Interviewer: The target is the C4-type zinc ribbon domain-containing protein from Verrucomicrobiota bacterium.

Target sequence: MRQIMEKLLALQQLQLRSKALSPADEREVSKLREGVPAPVLGHFDRLIARGKKGVAHVRHGVCAECHIRASTGTLGTLAAGTDIQLCGNCGRYLYLPEDEAPFAKKPQEVPVPAPASKPGRRKKEKTVHAG

Starting antibody Fv, with heavy (H:) and light (L:) chains each numbered sequentially: VH: QVQLVQSGAEVKKPGASVKVSCKASGYTFTEYLISWVRQAPGQGLEWMGVILAGVAPQYAQKLQGRVTMTTDTSTSTAYMELRSLRSDDTAVYYCARKSSNVLDVWGQGTTVTVSS VL: DIQMTQSPSSLSASVGDRVTITCRASEDIGDDLSWYQQKPGKAPKLLIYAADKLQTGVPSRFSGSGSGTDFTLTISSLQPEDFATYYCQQEGARGTFGQGTKLEIK

This is the structural model for those sequences.
């Protein structure tokens, strides 16, 4: 998910310029757009068309564009990188830089599970769950 | 030409679930947000949540855990499911197209009555 | 969440009157505010977006103003079809509504 937001940030920088894009910039725009799902681009493009940024950085738990605090749930999802999130106030896509994660302490541990041995702990059955 | 058509009225008992559909036509469904809004009898408008295809939905805090919003892009249809219904969930439920965070097209509404 | 407070909660007016409805946001929302009209038994209808932009097909007697926290909807000369309930909404992903203002015939 972080990569999609980084592509939108790059698009935003190119598309909010007041100058016409060079042919090289136009090729870059086309390439970046190929890497973003069409539904995500649709909302982004409409924000850009209103003259607004489509992506906002999160700084100190706050949307840097509208200055409203993101919810703890939103921040947790952004830090985990599991889903795309919108600002609850301004509706911009949220980008959480790695140095702004809720746990912005330097993780000294990289607890890669020990690859040495496979414990024989297996679940005997599969749970069939709709949820 | 842009249109949102909702499923018909429902009568439910407390503890049941309801799933309201919202079929879109006249525009590219996957490129716009759908917001769900409800209105209890004689009351104002209450935002319930918002969904975009391929993006995690956002829900009103008071409904978190009871509501699920989904889309079916093959039929251009959005769905809202509310579980563990209570009598105070009696309302008209609207879907609306959100464009640049503005609700520019509304469905006709779906009346959900929860009575014991 | 941002709270939207409308005033008055209701008012009575005559055809031809100038009517003003206010909406206050609990935090600065810039120009991110829309106004909706709702008639009994009908879905809401967008009137004004971005605080002061008139939606296509809405009569020019409707206008919006304000920025930051204080916003106003004005009807310059009230018509019989304008008796309805009016809602402001913060233009955001969560998009909270004001409690509504019921405009009745005097």
């Amino acid at each position: 998910m972080r990569q999609i937001m980084e592509k939108l940030l790059a698009l935003q920088q190119l598309q909010l310029r007041s100058k016409a894009l060079s042919p090289a910039d136009e090729r870059e725009v086309s390439k970046l757009r190929e890497g973003v799902p069409a539904p995500v681009l649709g909302h982004f493009d409409r924000l850009i068309a209103r003259g607004k940024k489509g992506v906002a950085h999160v700084r100190h738990g706050v949307c840097a564009e509208c200055h409203i605090r993101a919810s703890t749930g939103t921040l947790g999802t952004l830090a985990a990188g599991t889903d795309i999130q919108l600002c609850g106030n301004c509706g911009r896509y949220l980008y959480l830089p790695e140095d702004e994660a809720p746990f912005a302490k330097k993780p000294q541990e990289v607890p890669v599970p020990a690859p040495a041995s496979k414990p024989g702990r297996r679940k005997k059955e599969k749970t069939v769950h709709a949820g | 030409q842009v249109q949102l058509v909702q499923s018909g009225a429902e009568v439910k008992k407390p503890g049941a679930s309801v799933k309201v559909s919202c079929k879109a036509s006249g525009y590219t469904f996957t490129e716009y947000l759908i917001s769900w809004v409800r209105q209890a009898p004689g009351q104002g408008l209450e935002w319930m949540g918002v969904i975009l295809a391929g993006v995690a939905p956002q829900y009103a805090q008071k409904l978190q855990g009871r509501v699920t919003m989904t889309t079916d892009t093959s039929t251009s249809t959005a769905y809202m499911e509310l579980r563990s219904l209570r009598s105070d969930d009696t309302a008209v439920y609207y879907c609306a197209r959100k464009s640049s965070n503005v609700l520019d097209v509304w469905g006709q509404g779906t009346t959900v009555t929860v009575s014991s | 969440d941002i709270q939207m407070t409308q005033s008055p909660s209701s008012l009575s007016a005559s055809v031809g009157d100038r009517v003003t409805i206010t909406c206050r946001a609990s935090e600065d929302i810039g120009d991110d505010l829309s106004w909706y009209q709702q008639k009994p038994g009908k879905a809401p209808k967008l009137l004004i977006y971005a605080a002061d932009k008139l939606q296509t097909g809405v009569p020019s007697r409707f206008s919006g103003s304000g920025s930051g926290t204080d916003f106003t909807l004005t009807i310059s000369s009230l018509q019989p079809e304008d008796f309805a309930t009016y809602y402001c909404q913060q233009e955001g992903a969560r998009g909270t509504f004001g409690q509504g203002t019921k405009l009745e015939i005097k």

Designer: All the structures and outcomes here are computed predictions, with no experimental confirmation.

Interviewer: What does H:N101I do in the first round?

Designer: It ranks lower than the starting design. H:N101, in CDR-H3, hydrogen bonds to the backbone of target C90. An isoleucine side chain cannot make such a bond, which may matter, but the variant has no reliable placement on the target, so its contacts are unknown.

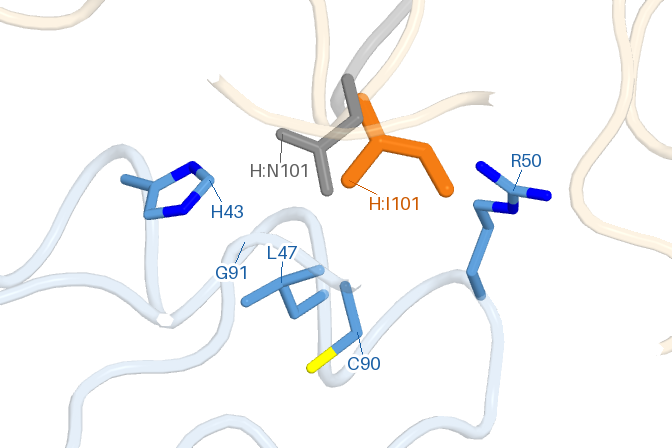
H:N101I laid onto the earlier pose near target L47, R50 and C90, with the old side chain gray, the new one orange and target residues blue. Here and below, any dashes link polar atoms that lie close in one sampled model; some don't hold up in repeat predictions, and the text doesn't count them.

Interviewer: How about H:L52N, H:S100D and H:N101L together?

Designer: That combination is predicted to bind worse. Originally, H:L52 rests against target P39, H:S100 hydrogen bonds with target R46 and R50, and H:N101 bonds to target C90. The new pose is uncertain, so I cannot trace those contacts or blame any one substitution.

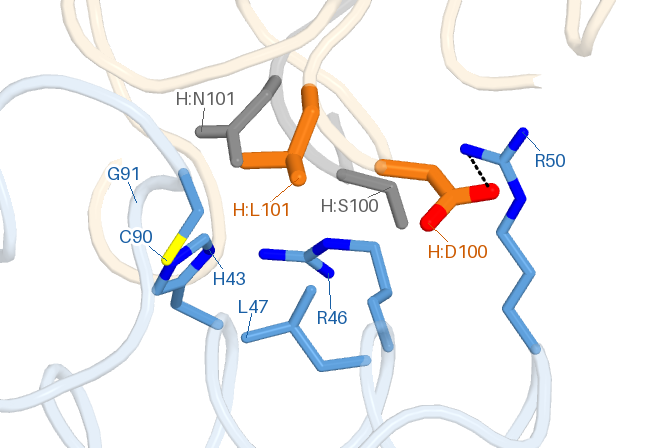
H:S100D and H:N101L near target H43, R46, R50 and C90.

Interviewer: And H:L52Q alone, in CDR-H2?

Designer: Predicted affinity increases, and this becomes the running best. Where leucine simply lies against target P39, glutamine hydrogen bonds to that residue's backbone and to target Y93. Nearby, H:A56 gains a backbone-to-backbone bond with target I84. I infer that this spot rewards a polar group with enough reach to bridge the helix and the strand.

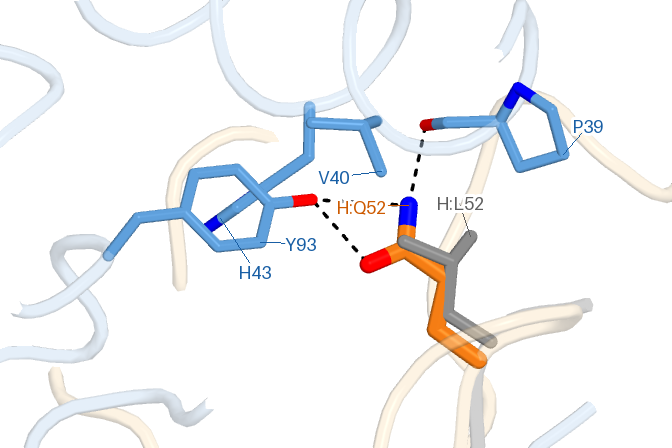
H:L52Q beside target P39, V40, H43 and Y93.

Interviewer: With that glutamine in place, what comes of H:V102E, L:D31Q and L:G92L?

Designer: They rank far lower. Beforehand, H:V102 grazes target R50, L:D31 forms a salt bridge with target K52, and L:G92 sits lightly against target N89 and C90. Removing the light-chain charge or crowding the glycine's space could hurt, but with no dependable pose and the substitutions made together, these remain guesses.

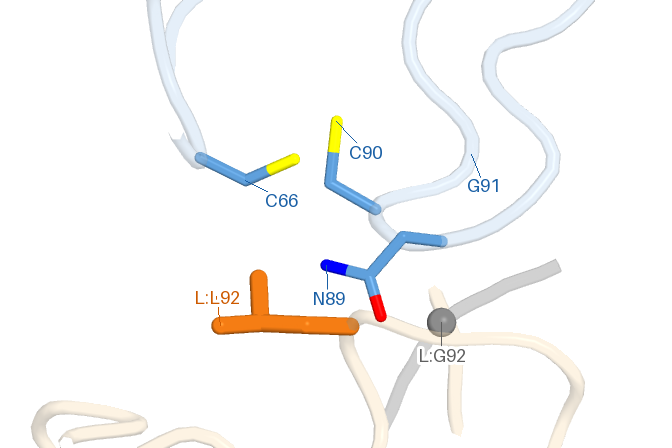
L:G92L laid onto the earlier pose near target C66, N89, C90 and G91.

Interviewer: What happens with H:N101Y?

Designer: The ranking is essentially unchanged, so asparagine stays. Tyrosine keeps a hydrogen bond to the backbone of target C90 and also lies against target L47, R50, K52 and C90. However, the binder repositions: H:S100 now leans on target R46 but loses its hydrogen bonds to R46 and R50, and H:A56 loses its bond with target I84. The gains and losses seem to cancel.

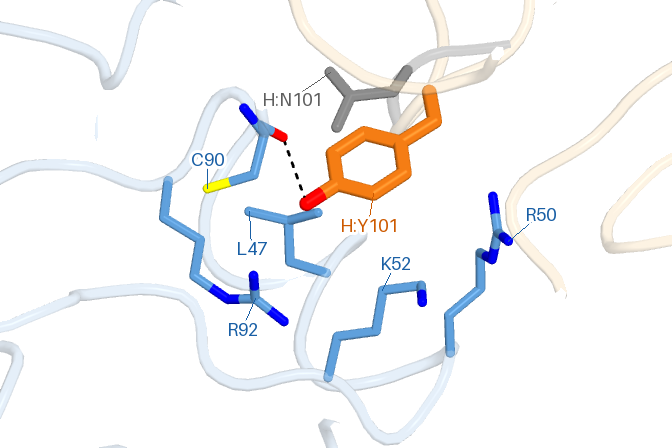
H:N101Y among target L47, R50, K52 and C90, with the old binder laid onto the new pose.

Interviewer: How does H:Y32W fare, in CDR-H1?

Designer: Predicted affinity stays about level, and tyrosine is retained. Either ring lies against target R46, a common arrangement for an aromatic and an arginine. The larger ring finds no new partner, while the binder moves and H:T30 loses contact with target P39.

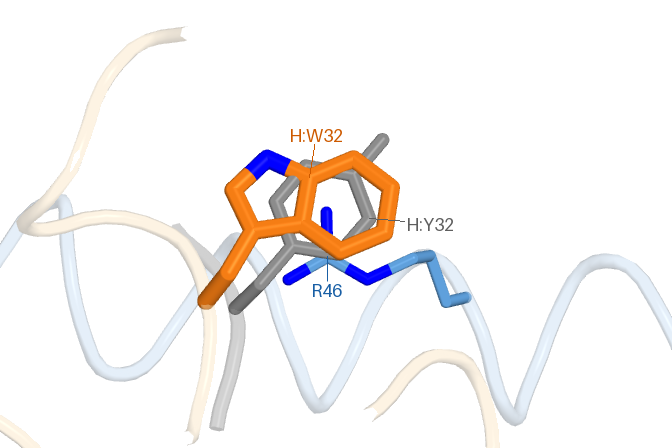
H:Y32W next to target R46.

Interviewer: What about H:G54L, in CDR-H2?

Designer: It is predicted to bind far better and becomes the running best. Glycine only brushes target I84. With leucine, the binder settles into a different position, and the new side chain nestles against target P37, P39 and V40. Those residues form a nonpolar patch at the start of a helix, and covering it probably explains the gain.

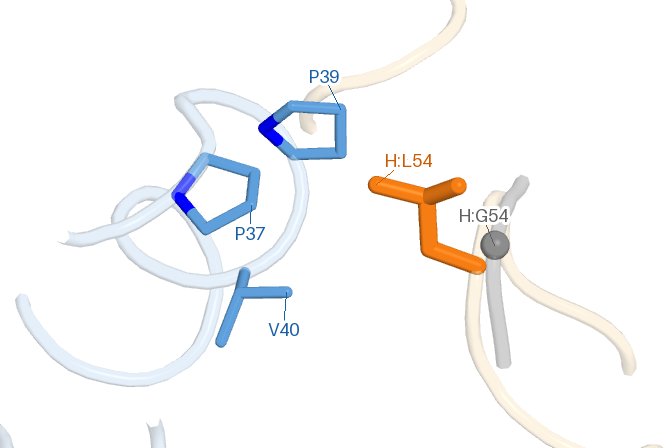
H:G54L against target P37, P39 and V40, with the old binder laid onto the new pose.

Interviewer: On that background, what do H:S99K, L:A93F and L:R94E do?

Designer: Predicted affinity decreases sharply. In the running best, H:S99 is just within reach of target R46. In CDR-L3, L:A93 and L:R94 both contact target G88, and their backbones bond with those of target N89 and G88, respectively. A bulky ring could disturb that close fit, and lysine could repel the arginine, but the variant cannot be placed reliably and the effects cannot be separated.

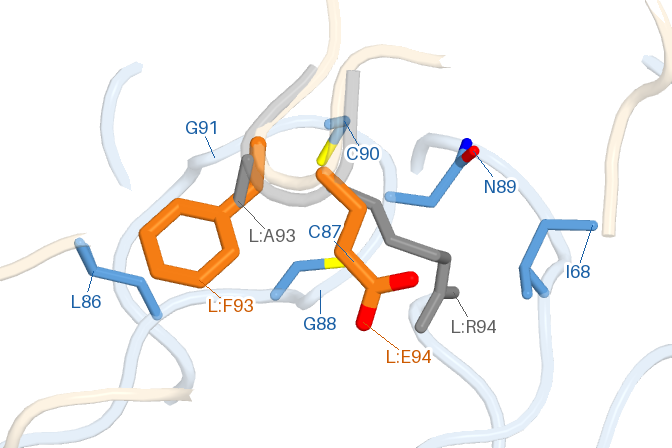
L:A93F and L:R94E beside the target loop from L86 to G91.

Interviewer: And H:S100N by itself?

Designer: It ranks lower. Serine hydrogen bonds to the backbone of target R46, while its own backbone bonds to target R50. Asparagine keeps the R50 bond and touches both arginines, but the R46 bond disappears and the binder shifts. The small hydroxyl appears to fit this helix better than a longer amide does.

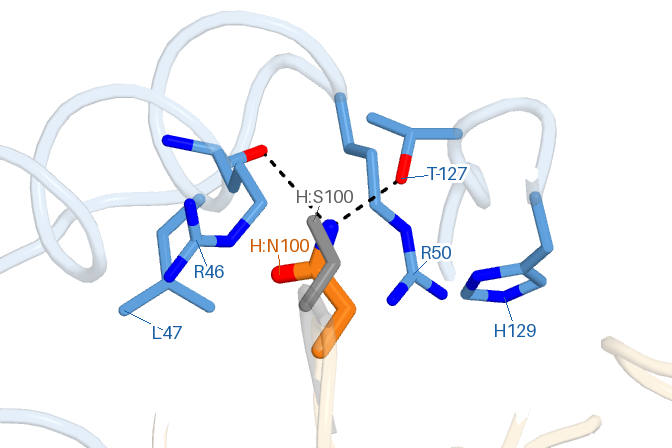
H:S100N near target R46, L47 and R50.

Interviewer: What is the effect of L:R94S?

Designer: There is no clear change in predicted affinity, so arginine remains. The backbone-to-backbone bond with target G88 survives, and serine trades arginine's close contact for another hydrogen bond to that glycine's backbone. Elsewhere, H:V55 loses contact with target L86. This suggests that the main chain matters more here than the positive charge.

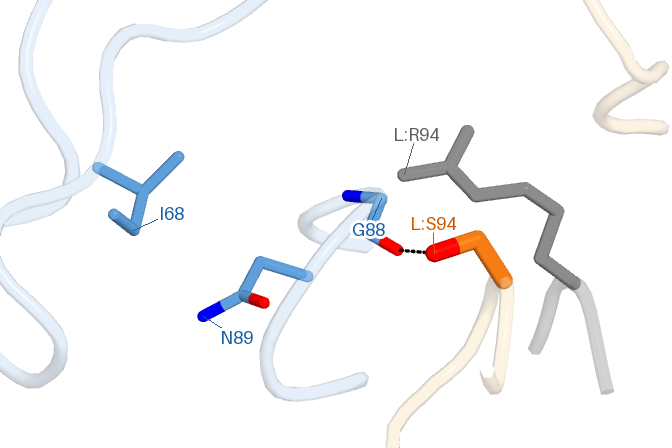
L:R94S near target I68, G88 and N89.

Interviewer: How does H:Y32H compare with the running best?

Designer: It is predicted to bind worse. Histidine still lies against target R46 and even adds a hydrogen bond to it, so the contacts do not explain the decline. Since tryptophan ranks about level with tyrosine, the arginine may prefer a broader aromatic face.

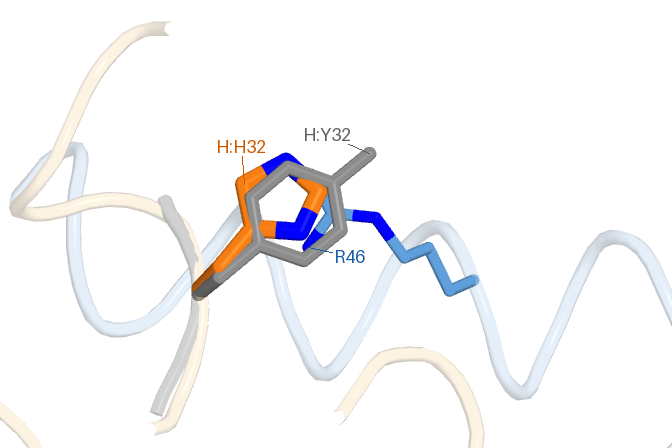
H:Y32H next to target R46.

Interviewer: What about combining H:L33V, H:L54G and L:E27D?

Designer: The design ranks far lower. Valine at H:33 only skims target H43 and L86, whereas leucine sits firmly against H43. Glycine at H:54 gives up the patch of target P37, P39 and V40, and H:A53 also loses P39, although H:E31 gains contact with target G42. L:27 is marginal with either side chain. Given the earlier result for H:G54L alone, reversing it probably contributes, though the other substitutions may too.

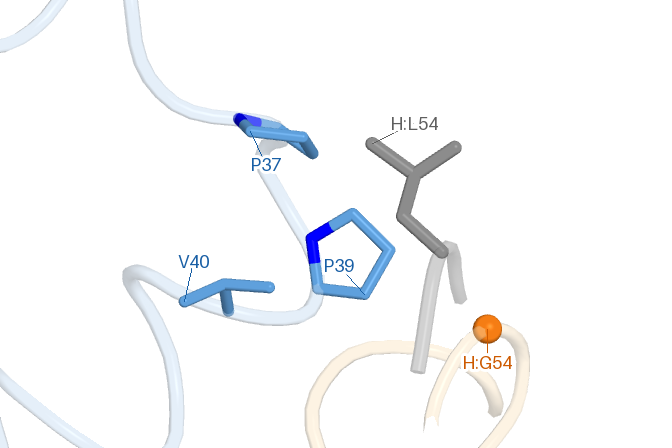
H:L54G beside target P37, P39 and V40.

Interviewer: And H:L54G with H:N101D and L:A93V?

Designer: Predicted affinity decreases steeply. Aspartate at H:101 forms a salt bridge with target K52 in place of the bond to target C90. Valine at L:93 touches target G88, C90 and G91 but lacks alanine's backbone bond with N89. H:L33, H:V55 and H:Q58 also gain contacts along that loop.

Meanwhile, glycine at H:54 has no lasting partner, H:A53 leaves target P39, and the bonds from H:A56 to target I84 and H:S100 to target R46 vanish. The new contacts apparently cannot offset these losses, though the individual shares are unknown.

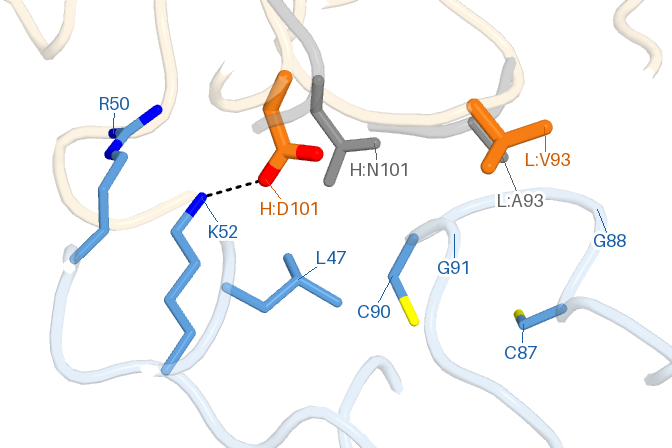
L:A93V and H:N101D near target K52, G88, C90 and G91.

Interviewer: What does H:N101Y do now that the running best has H:L54?

Designer: This time it is predicted to bind far worse. Tyrosine again bonds to the backbone of target C90 and contacts target L47, R50, K52 and C90, but L:D32 loses its salt bridge with R50. That loss may not explain the whole decline. The pose adopted with H:L54 may accommodate the ring less well, so a substitution that is neutral in one design can be costly in another.

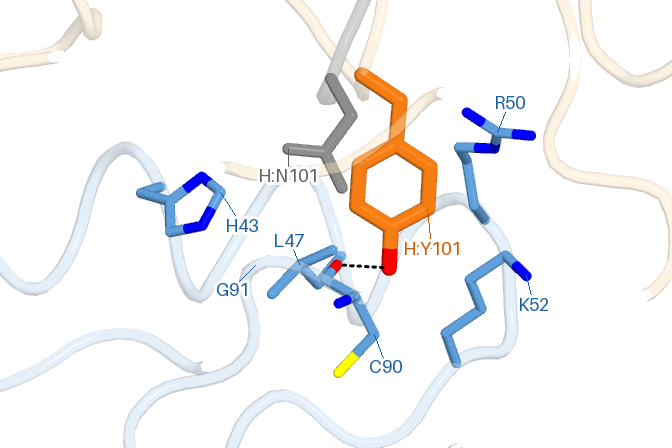
H:N101Y among target L47, R50, K52 and C90.

Interviewer: How do H:T30S, H:A53L and H:V102I fare together?

Designer: They rank higher and are carried forward. Serine at H:30 touches target P39 more lightly than threonine does, leucine at H:53 rests against P39 as alanine does, and H:102 still only grazes target R50. H:V55 loses contact with target L86. Leucine might cover the proline more fully, but the contacts show no clear cause, and no substitution can take the credit alone.

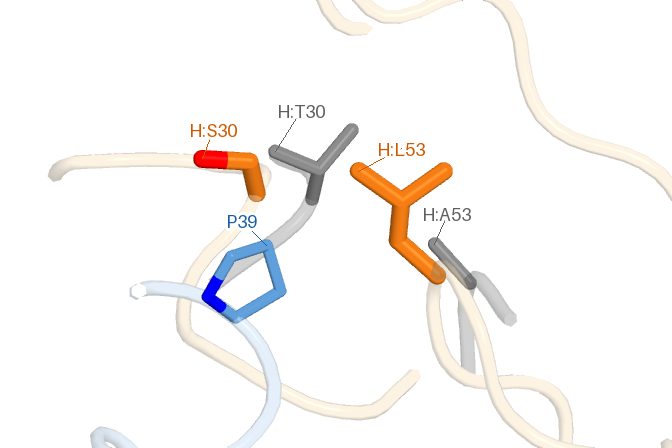
H:A53L and H:T30S around target P39.

Interviewer: Which design is best overall?

Designer: The one carrying H:T30S, H:L52Q, H:A53L, H:G54L and H:V102I. It is predicted to bind far better than the starting design, and its interface is modelled with confidence.

Its sequence is: VH: QVQLVQSGAEVKKPGASVKVSCKASGYTFSEYLISWVRQAPGQGLEWMGVIQLLVAPQYAQKLQGRVTMTTDTSTSTAYMELRSLRSDDTAVYYCARKSSNILDVWGQGTTVTVSS VL: DIQMTQSPSSLSASVGDRVTITCRASEDIGDDLSWYQQKPGKAPKLLIYAADKLQTGVPSRFSGSGSGTDFTLTISSLQPEDFATYYCQQEGARGTFGQGTKLEIK

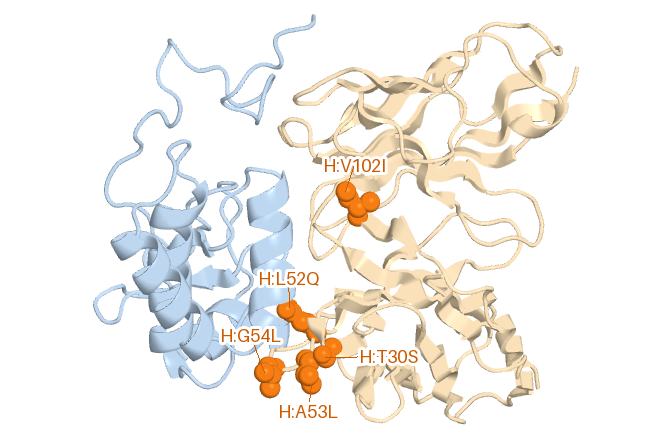
The whole final complex, with the target pale blue, the binder pale orange and side chains that differ from the start as orange spheres.

Interviewer: So what does this target want from a binder?

Designer: The predictions favor nonpolar cover for the patch around target P37 and P39, above all leucine at H:54, with H:L53 alongside. Next to them, they favor glutamine at H:52, bonding to the P39 backbone and target Y93.

Along the target helix, the preferred design has leucine at H:33 against H43, a broad aromatic at H:32 against R46, and a small serine at H:100 bonding with R46 and R50. The acidic L:E91 and L:D32 pair with target R50 and K52.

The target loop is held largely through its backbone, with H:A56 bonding to I84, H:Q58 to L86, L:R94 to G88, L:A93 to N89 and H:N101 to C90. At L:94, serine is also tolerated.

The predictions argue against glycine at H:54, histidine at H:32, asparagine at H:100, and isoleucine or tyrosine at H:101. They also caution against judging a substitution only by the contacts it adds, since a new contact can come at the expense of existing hydrogen bonds and salt bridges.